Designing a minibinder for an archaeal helix-turn-helix domain protein

The target is a helix-turn-helix domain protein from an uncultured archaeon.

Target sequence: MIKTFKYRIYPKPKQEVILNQWLAQERFLWNHFVAQEKPKKDLNQKFSTSYDLNYQLPLIKKEYQWITVPSQSLQQVSRFLELDLQAYQKNPKEHGFPKFKKKYFQEYQSIYFPQFRENWITDKTIQLPCLGRGKDKQVRLKKHRDMSGVLKTVSITKDVDQWYVCCACEMPDVFPLEF

Starting binder sequence: DEDLTDAIFEFVSEFDDLFDSASEGNPELTIKELRDLYNKYSSNYSKSDKKQFKKVLKIYIKVFLMELEDELSQ

Predicted starting complex, target first:
Amino acid sequence: MIKTFKYRIYPKPKQEVILNQWLAQERFLWNHFVAQEKPKKDLNQKFSTSYDLNYQLPLIKKEYQWITVPSQSLQQVSRFLELDLQAYQKNPKEHGFPKFKKKYFQEYQSIYFPQFRENWITDKTIQLPCLGRGKDKQVRLKKHRDMSGVLKTVSITKDVDQWYVCCACEMPDVFPLEF
Amino acid sequence: DEDLTDAIFEFVSEFDDLFDSASEGNPELTIKELRDLYNKYSSNYSKSDKKQFKKVLKIYIKVFLMELEDELSQ
Repeated sequence: MIKTFKYRIYPKPKQEVILNQWLAQERFLWNHFVAQEKPKKDLNQKFSTSYDLNYQLPLIKKEYQWITVPSQSLQQVSRFLELDLQAYQKNPKEHGFPKFKKKYFQEYQSIYFPQFRENWITDKTIQLPCLGRGKDKQVRLKKHRDMSGVLKTVSITKDVDQWYVCCACEMPDVFPLEF
Repeated sequence: DEDLTDAIFEFVSEFDDLFDSASEGNPELTIKELRDLYNKYSSNYSKSDKKQFKKVLKIYIKVFLMELEDELSQ
């Protein structure tokens, strides 16, 4: 069973610039991939899998040298698009073709870290890979409760002008008494 | 280079703003507006570095045309 722990984080101004750049880069990659896949709908061609999309990432990063978001987060963009394409294929009446993402019309903006080490988060800070050198990768965190379970996925979410970390933790198969 | 990367990102950010506004029917995308935006960020860079701005521009134009095709099909 997965339980999510949400904590507010407080990036410094320079860290916030980088995080906003990462959000824009993931939006750019998503739109690049959607534009690549959309003609296949009308041509009755097979859509790319996340493996196919991930195979393209080194070439895309060479083409767009300004893309600096961590590679594991780019791979999650590929995975989300694959899931949306599969949902469209399974039931096109309920699941439309994946749409282009826009800067101001998204309710939430998130960067996913599907592989996150538990020692990168403490009671007071979270270390984000590639955010900076040494202490510059540490973002202040306000932890109002302890996490429990085994940390699996971390995401950084921007809600209007506030930043949060969401920690998805795997709980034991036995239902805990703390419901 | 950090300077080029920052300039490309500011170009992307301003293009995102223009693209979002055009989707709501506010400012129109014209050849002049696209050229002015490209020149604003790219004019002081080498021919090789200017290609980075052109590659971004090409993707945004492609995306815009696909959105327009969808609207014309409605």

None of these binders has been made or tested, and every structure and binding outcome described here is a computed prediction.

Each candidate is compared with the parent sequence, meaning the best design so far. In the binder's third helix, Lys55 lies against target Glu63 and Tyr64 and forms a salt bridge with the glutamate. Does Lys55→Glu cost us anything in binding? There is no real cost: predicted binding holds, and the parent sequence stays. Glu55 touches the same two residues, though it now puts a negative charge beside another. Binder Gln52 also trades a hydrogen bond to the backbone of target Glu63 for one to target Gln65. The salt bridge seems to contribute little, as is common where water can screen the charges.

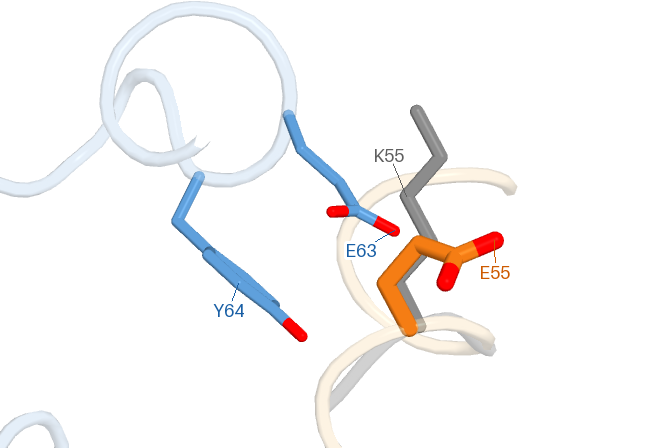
Lys55→Glu beside target Glu63 and Tyr64, with the old side chain in gray, the new one in orange and the target's residues in blue. Here and below, any dashes link polar atoms that lie close in one sampled model; a bond that most other predictions lack is treated as absent in the text.

Binder Asp17, in the first helix, makes a salt bridge with target Lys103 and both touches and hydrogen-bonds to Tyr104. Binder Met66, in the third, rests among target Ala35, Lys38, Pro39 and Phe100. Is Asp17→Tyr with Met66→Val a good idea or a bad idea? A bad idea: predicted binding drops sharply, and both mutations are discarded. The model cannot place this binder reliably, so there are no new contacts to read. Tyrosine may be too bulky, or valine too short to fill the methionine's place, but the pair cannot tell us which.

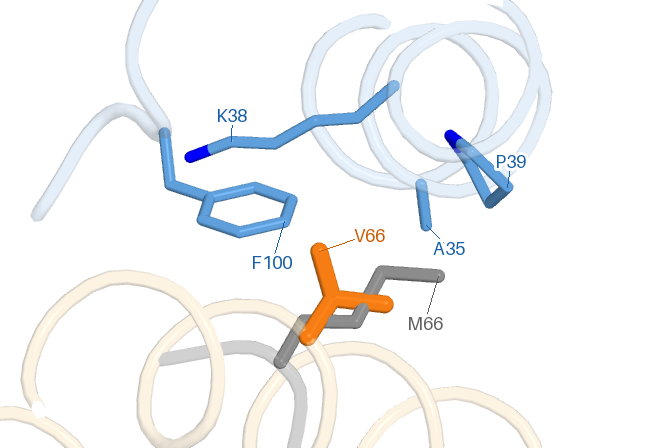
Met66→Val with target Ala35, Lys38, Pro39 and Phe100.

Also in the binder's first helix, Val12 touches target Trp66, while Asp16 forms a salt bridge with target Arg27 and leans on Lys103. Is binding diminished in the candidate with Val12→Ala and Asp16→His? Yes, it is predicted to be weaker, and the parent sequence stays. The binder's position on the target is uncertain. Alanine offers the tryptophan less surface and histidine removes a negative charge near two basic residues, so either could be responsible.

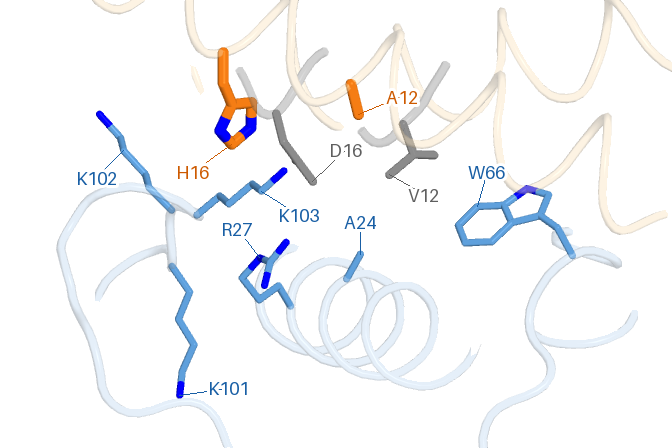
Val12→Ala and Asp16→His near target Arg27, Trp66 and Lys103.

What verdict would you give Asp17→Leu alone, at the binder position that pairs with target Lys103 and Tyr104? Neutral: computed binding is about level, and the mutation is not kept. Leucine still lies against Tyr104 but can make neither the salt bridge nor the hydrogen bond. Farther away, binder Gln52 loses a hydrogen bond to the backbone of target Gln65, and binder Ile59 loses touch with target Tyr64. Asp17's polar bonds appear dispensable, at least when a nonpolar contact remains.

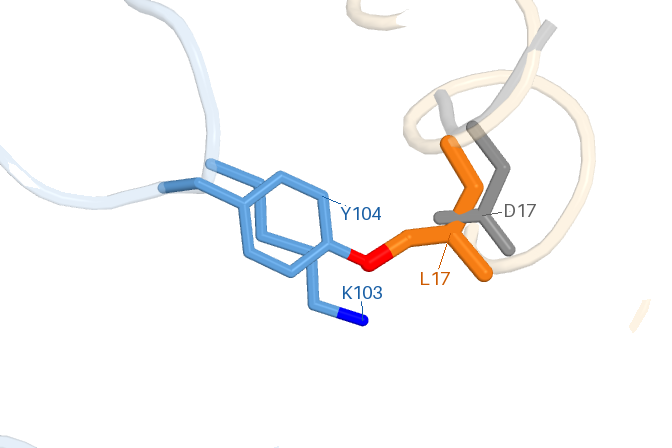
Asp17→Leu beside target Lys103 and Tyr104.

Binder Glu24, in the first helix, has no lasting contact with the target, whereas Val56, in the third, sits against target Trp66. Do Glu24→Asp and Val56→Tyr cost us anything? Yes, predicted binding falls, and neither is carried forward. No dependable bound arrangement emerges, so contacts cannot explain the loss. Tyrosine is much larger than valine, but aspartate is also less suited to a helix than glutamate, and a residue away from the interface can matter through the fold.

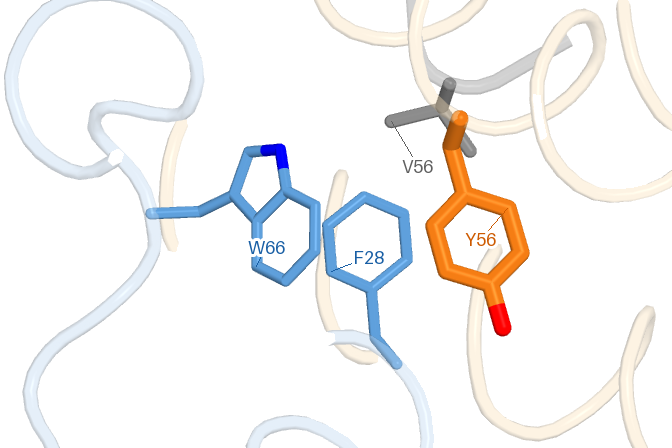
Val56→Tyr with target Phe28 and Trp66.

Binder Met66 touches target Ala35, Lys38, Pro39 and Phe100. Is Met66→Leu a good idea or a bad idea? A good idea: predicted affinity rises, and this candidate becomes the parent sequence. Leucine gives up Pro39 but keeps the other three neighbors. Binder Phe19 now reaches target Phe100 as well, and binder Lys62 hydrogen-bonds to the backbone of target Ala35. Leucine favors helices and is less flexible than methionine, so it may fill this largely nonpolar spot with less loss of freedom.

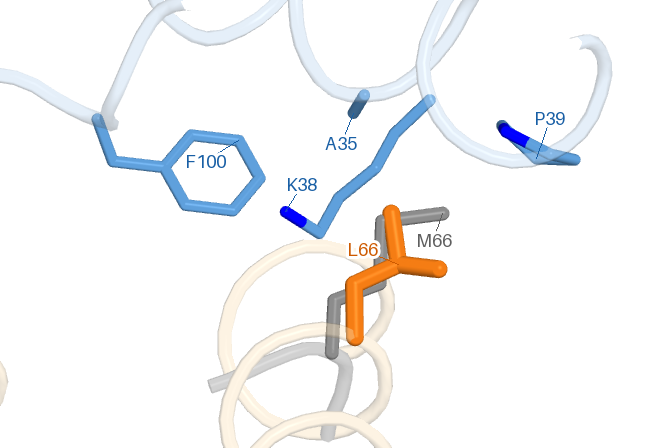
Met66→Leu among target Ala35, Lys38, Pro39 and Phe100.

Binder Asp16 pairs with target Arg27 and touches Lys103. Is binding diminished by Asp16→Ser? Yes, it is diminished in the prediction, so Asp16 stays. Serine makes no consistent contact with the target. Binder Phe19 also comes away from target Phe100 and Lys102, and binder Phe9 shifts from target Gln25 to Ala24. A short, neutral side chain cannot replace the salt bridge, which suggests that this basic patch wants an acid. That would also fit the earlier candidate carrying His16.

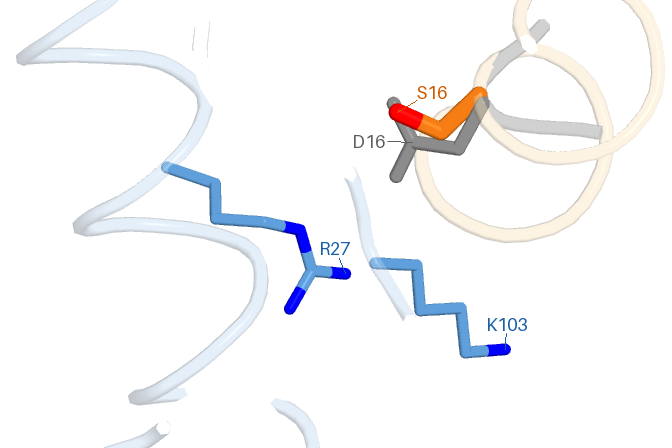
Asp16→Ser near target Arg27 and Lys103.

Binder Ile8, early in the first helix, rests on target Trp66. What verdict would you give Ile8→Tyr? Strongly unfavorable: predicted binding goes far down, and the mutation is dropped. One might expect two aromatic rings to stack, but the model finds no convincing way to seat the binder. With no contacts to inspect, we can only infer that the large ring and its hydroxyl fit poorly where a compact aliphatic side chain sat.

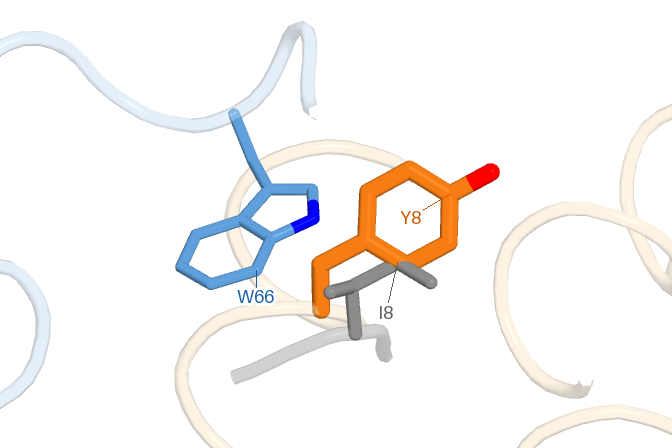
Ile8→Tyr beside target Trp66.

Binder Ser13, in the first helix, hydrogen-bonds to target Lys103, and Tyr60, in the third, lies against target Phe28. Do Ser13→Phe and Tyr60→His cost us anything? Yes, a great deal of predicted binding is lost, and the parent sequence is unchanged. Phe13 meets target Gln21 and Ala24 in place of Lys103, while His60 still touches Phe28. Binder Thr5 gains contact with target Trp66, but the Phe19 and Lys62 contacts that arrived with Leu66 disappear. A bulky residue at 13 may shift the helix, or the smaller, more polar histidine may cover Phe28 less well.

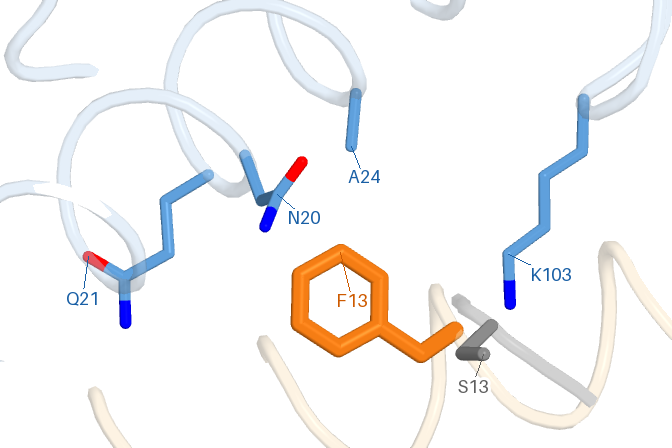
Ser13→Phe with target Asn20, Gln21, Ala24 and Lys103.

In the parent sequence, Phe9 of the binder's first helix touches target Gln21, Gln25 and Trp66. Is Phe9→Met a good idea or a bad idea? A very good idea: predicted affinity rises by a large margin, and this becomes the parent sequence, carrying Met9 and Leu66. Methionine touches the same three residues. Binder Thr5 gains contact with target Trp66, while binder Glu67 eases away from target Phe100. These small shifts hardly explain so large a gain, but a slender, flexible chain may fit between the glutamines and the tryptophan better than a rigid ring.

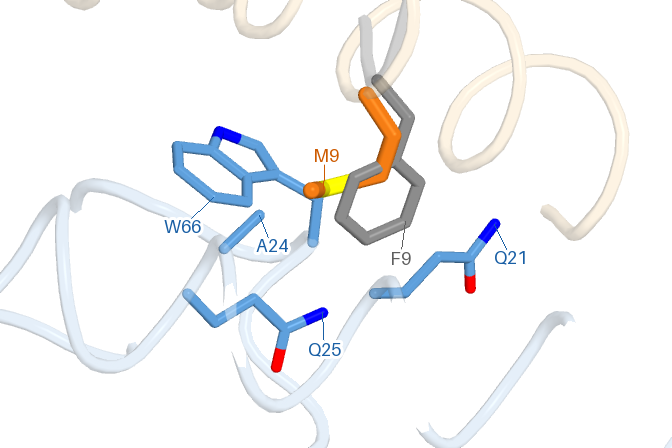
Phe9→Met among target Gln21, Ala24, Gln25 and Trp66.

One helical turn earlier, binder Thr5 lies against target Trp66. Is binding diminished by Thr5→Gln? No, it is essentially undiminished in the model, but with no gain Thr5 stays. Glutamine keeps the contact and adds a hydrogen bond to the tryptophan's backbone, and binder Glu67 returns to target Phe100. A new hydrogen bond need not help, perhaps because its partners must first give up bonds to water.

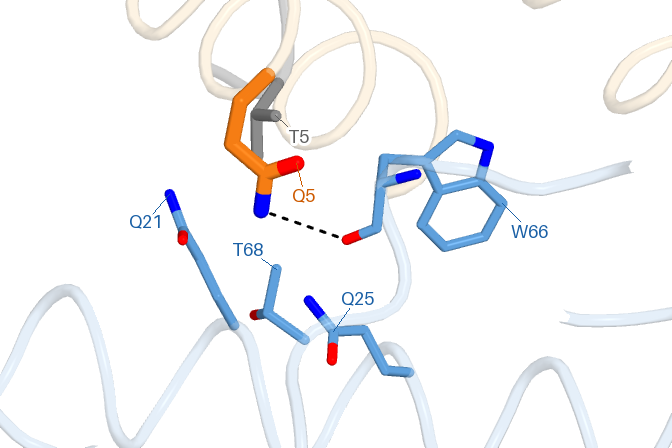
Thr5→Gln near target Gln21, Gln25, Trp66 and Thr68.

Toward the end of the binder's third helix, Glu67 only grazes target Phe100, and Asp70 forms a salt bridge with target Lys38. What verdict would you give Glu67→Lys with Asp70→Gln? Unfavorable: computed binding goes down, and both are left behind. Lys67 settles against Phe100, but Gln70 merely brushes Lys38, and binder Phe19 loses target Phe100 and Lys102. Together the mutations remove two negative charges and add a positive one facing a lysine-rich surface, a plausible cause that cannot be pinned on either alone.

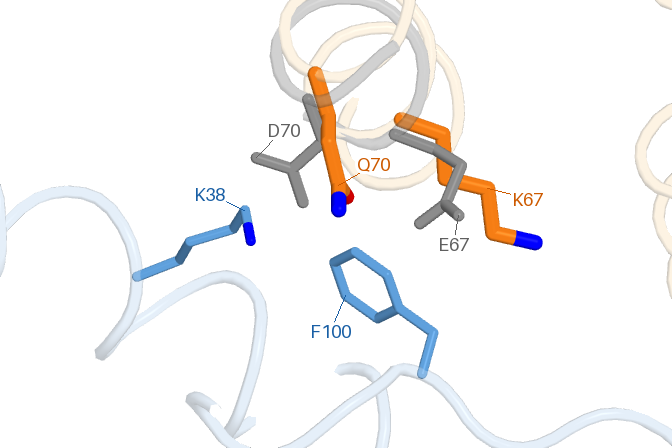
Glu67→Lys and Asp70→Gln with target Lys38 and Phe100.

Binder Asp16 bridges to target Arg27 and touches Lys103, while Leu29, in the binder's second helix, has no regular partner on the target. Do Asp16→Glu and Leu29→Lys cost us anything? No, the candidate gains predicted binding, and both mutations join the parent sequence. Glu16 keeps the salt bridge and the Lys103 contact, Lys29 stays clear of the target, and binder Glu67 rests on target Phe100 again. Glutamate's longer reach and greater liking for helices may help, but Lys29 could contribute through the binder's own structure, so the credit belongs to the pair.

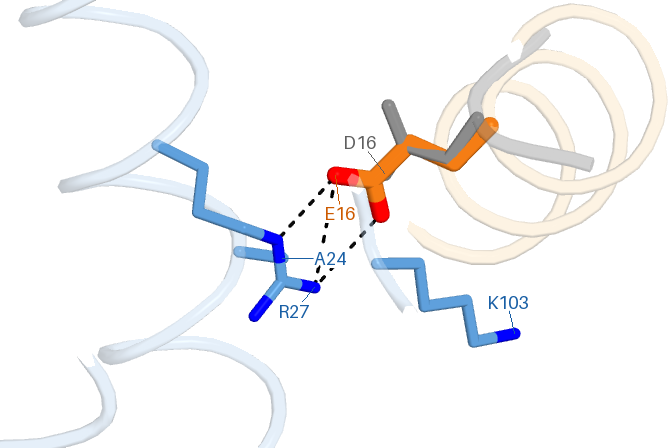
Asp16→Glu near target Ala24, Arg27 and Lys103.

Binder Ile8 touches target Trp66, and Gln52, in the third helix, hydrogen-bonds to the backbone of target Glu63. Is Ile8→Leu with Gln52→Phe a good idea or a bad idea? Neither, really: predicted binding holds steady, and the parent sequence stays. Leu8 remains on Trp66, and Phe52 exchanges the hydrogen bond for contact with target Gln65. Binder Val12 and Val56 gain contacts with target Trp66 and Tyr64, respectively, while binder Asp6 loses a hydrogen bond to target Gln21. Leucine probably passes where tyrosine did not because it matches isoleucine in size and character.

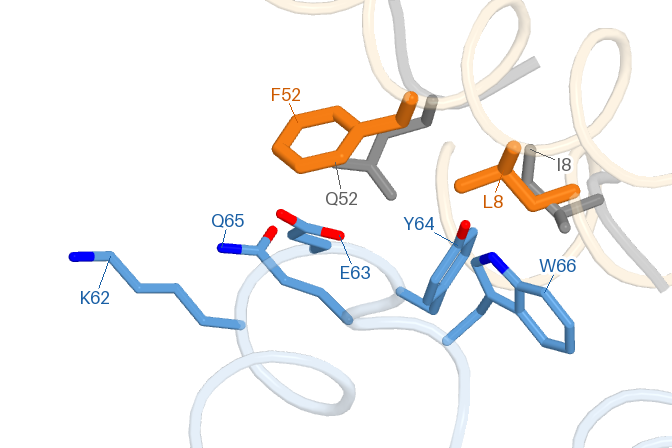
Ile8→Leu and Gln52→Phe along the target stretch from Lys62 to Trp66.

In the binder's third helix, Val56 sits against target Trp66 and Lys62 against target Ala35. Is binding diminished in the candidate with Val56→Tyr and Lys62→Leu? No, predicted binding is about the same, and neither mutation is adopted. Tyr56 spans target Phe28 and Trp66, and Leu62 keeps Ala35. Other contacts are traded: binder Asp17 gains target Tyr104, for example, while binder Phe19 loses target Phe100 and Lys102. Tyrosine can therefore fit at 56, and the earlier loss may have come from Glu24→Asp or from the different parent sequence.

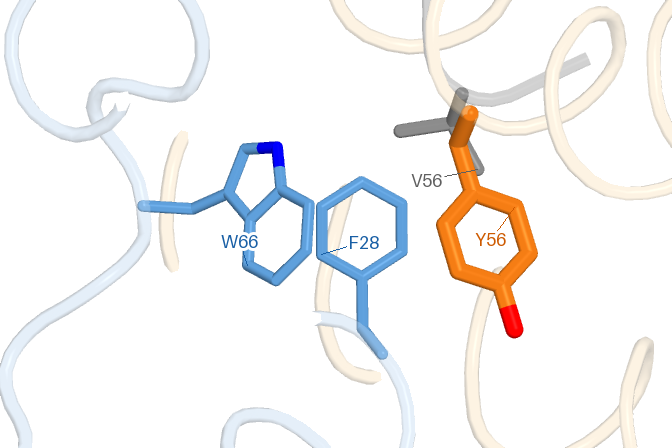
Val56→Tyr beside target Phe28 and Trp66.

With binder Ile8 on target Trp66 and binder Gln52 bonded to the backbone of target Glu63, what verdict would you give Ile8→Ala with Gln52→Leu? Unfavorable: predicted binding goes down, and the parent sequence is retained. Ala8, Leu52 and binder Val12 all touch Trp66, but the hydrogen bond to Glu63 is gone and binder Ile59 leaves target Tyr64. Since the Phe52 candidate lost that bond without harm, alanine's smaller surface is a reasonable suspect, though Leu52 cannot be ruled out.

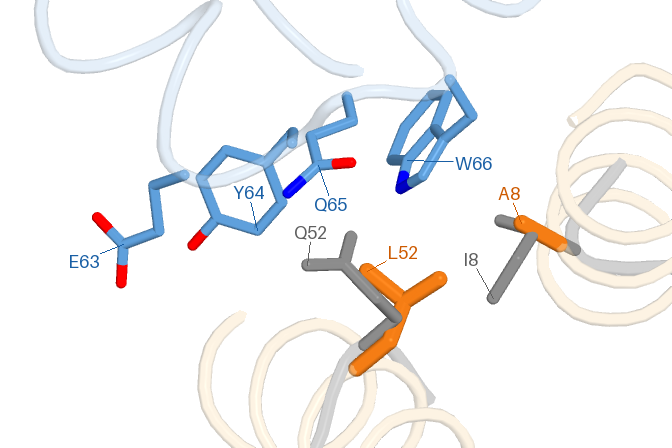
Ile8→Ala and Gln52→Leu with target Glu63, Tyr64, Gln65 and Trp66.

The best design overall carries Phe9→Met, Asp16→Glu, Leu29→Lys and Met66→Leu. It is predicted to bind far better than the starting binder, and its interface is modeled with confidence.

Final binder sequence: DEDLTDAIMEFVSEFEDLFDSASEGNPEKTIKELRDLYNKYSSNYSKSDKKQFKKVLKIYIKVFLLELEDELSQ

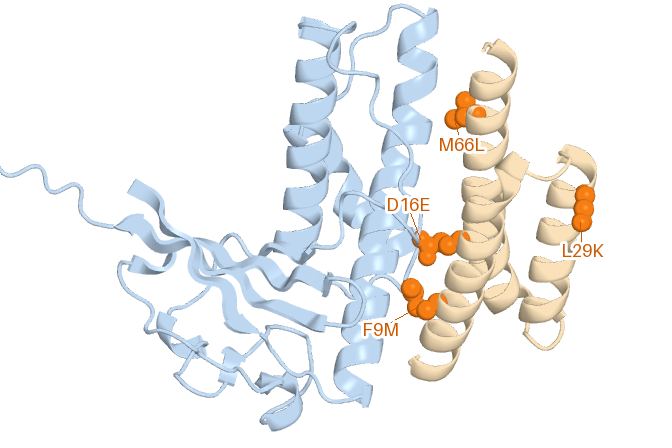
The whole final complex, with the target in pale blue, the binder in pale orange and the side chains that differ from the start as orange spheres.

The predictions favor a binder whose first and third helices cover the target's aromatic residues with nonpolar side chains of moderate size. Around target Trp66, that means methionine at binder position 9 and isoleucine or leucine at 8, supported by Thr5 and Val56. Binder Ile59 and Tyr60 cover target Phe28. At target Phe100 the predictions prefer leucine at binder position 66, with Phe19 and Val63 alongside. They also favor acids facing the target's basic residues, most clearly at binder position 16 opposite Arg27, and possibly at 67 and 70 near Phe100 and Lys38.

Binder positions 5, 17 and 55 look more forgiving. The predictions argue against tyrosine at 8 and a short, neutral residue at 16. On the weaker evidence of paired mutations, they also discourage alanine at 8 or 12, valine at 66, phenylalanine at 13, histidine at 60, and stripping the negative charge from the end of the third helix.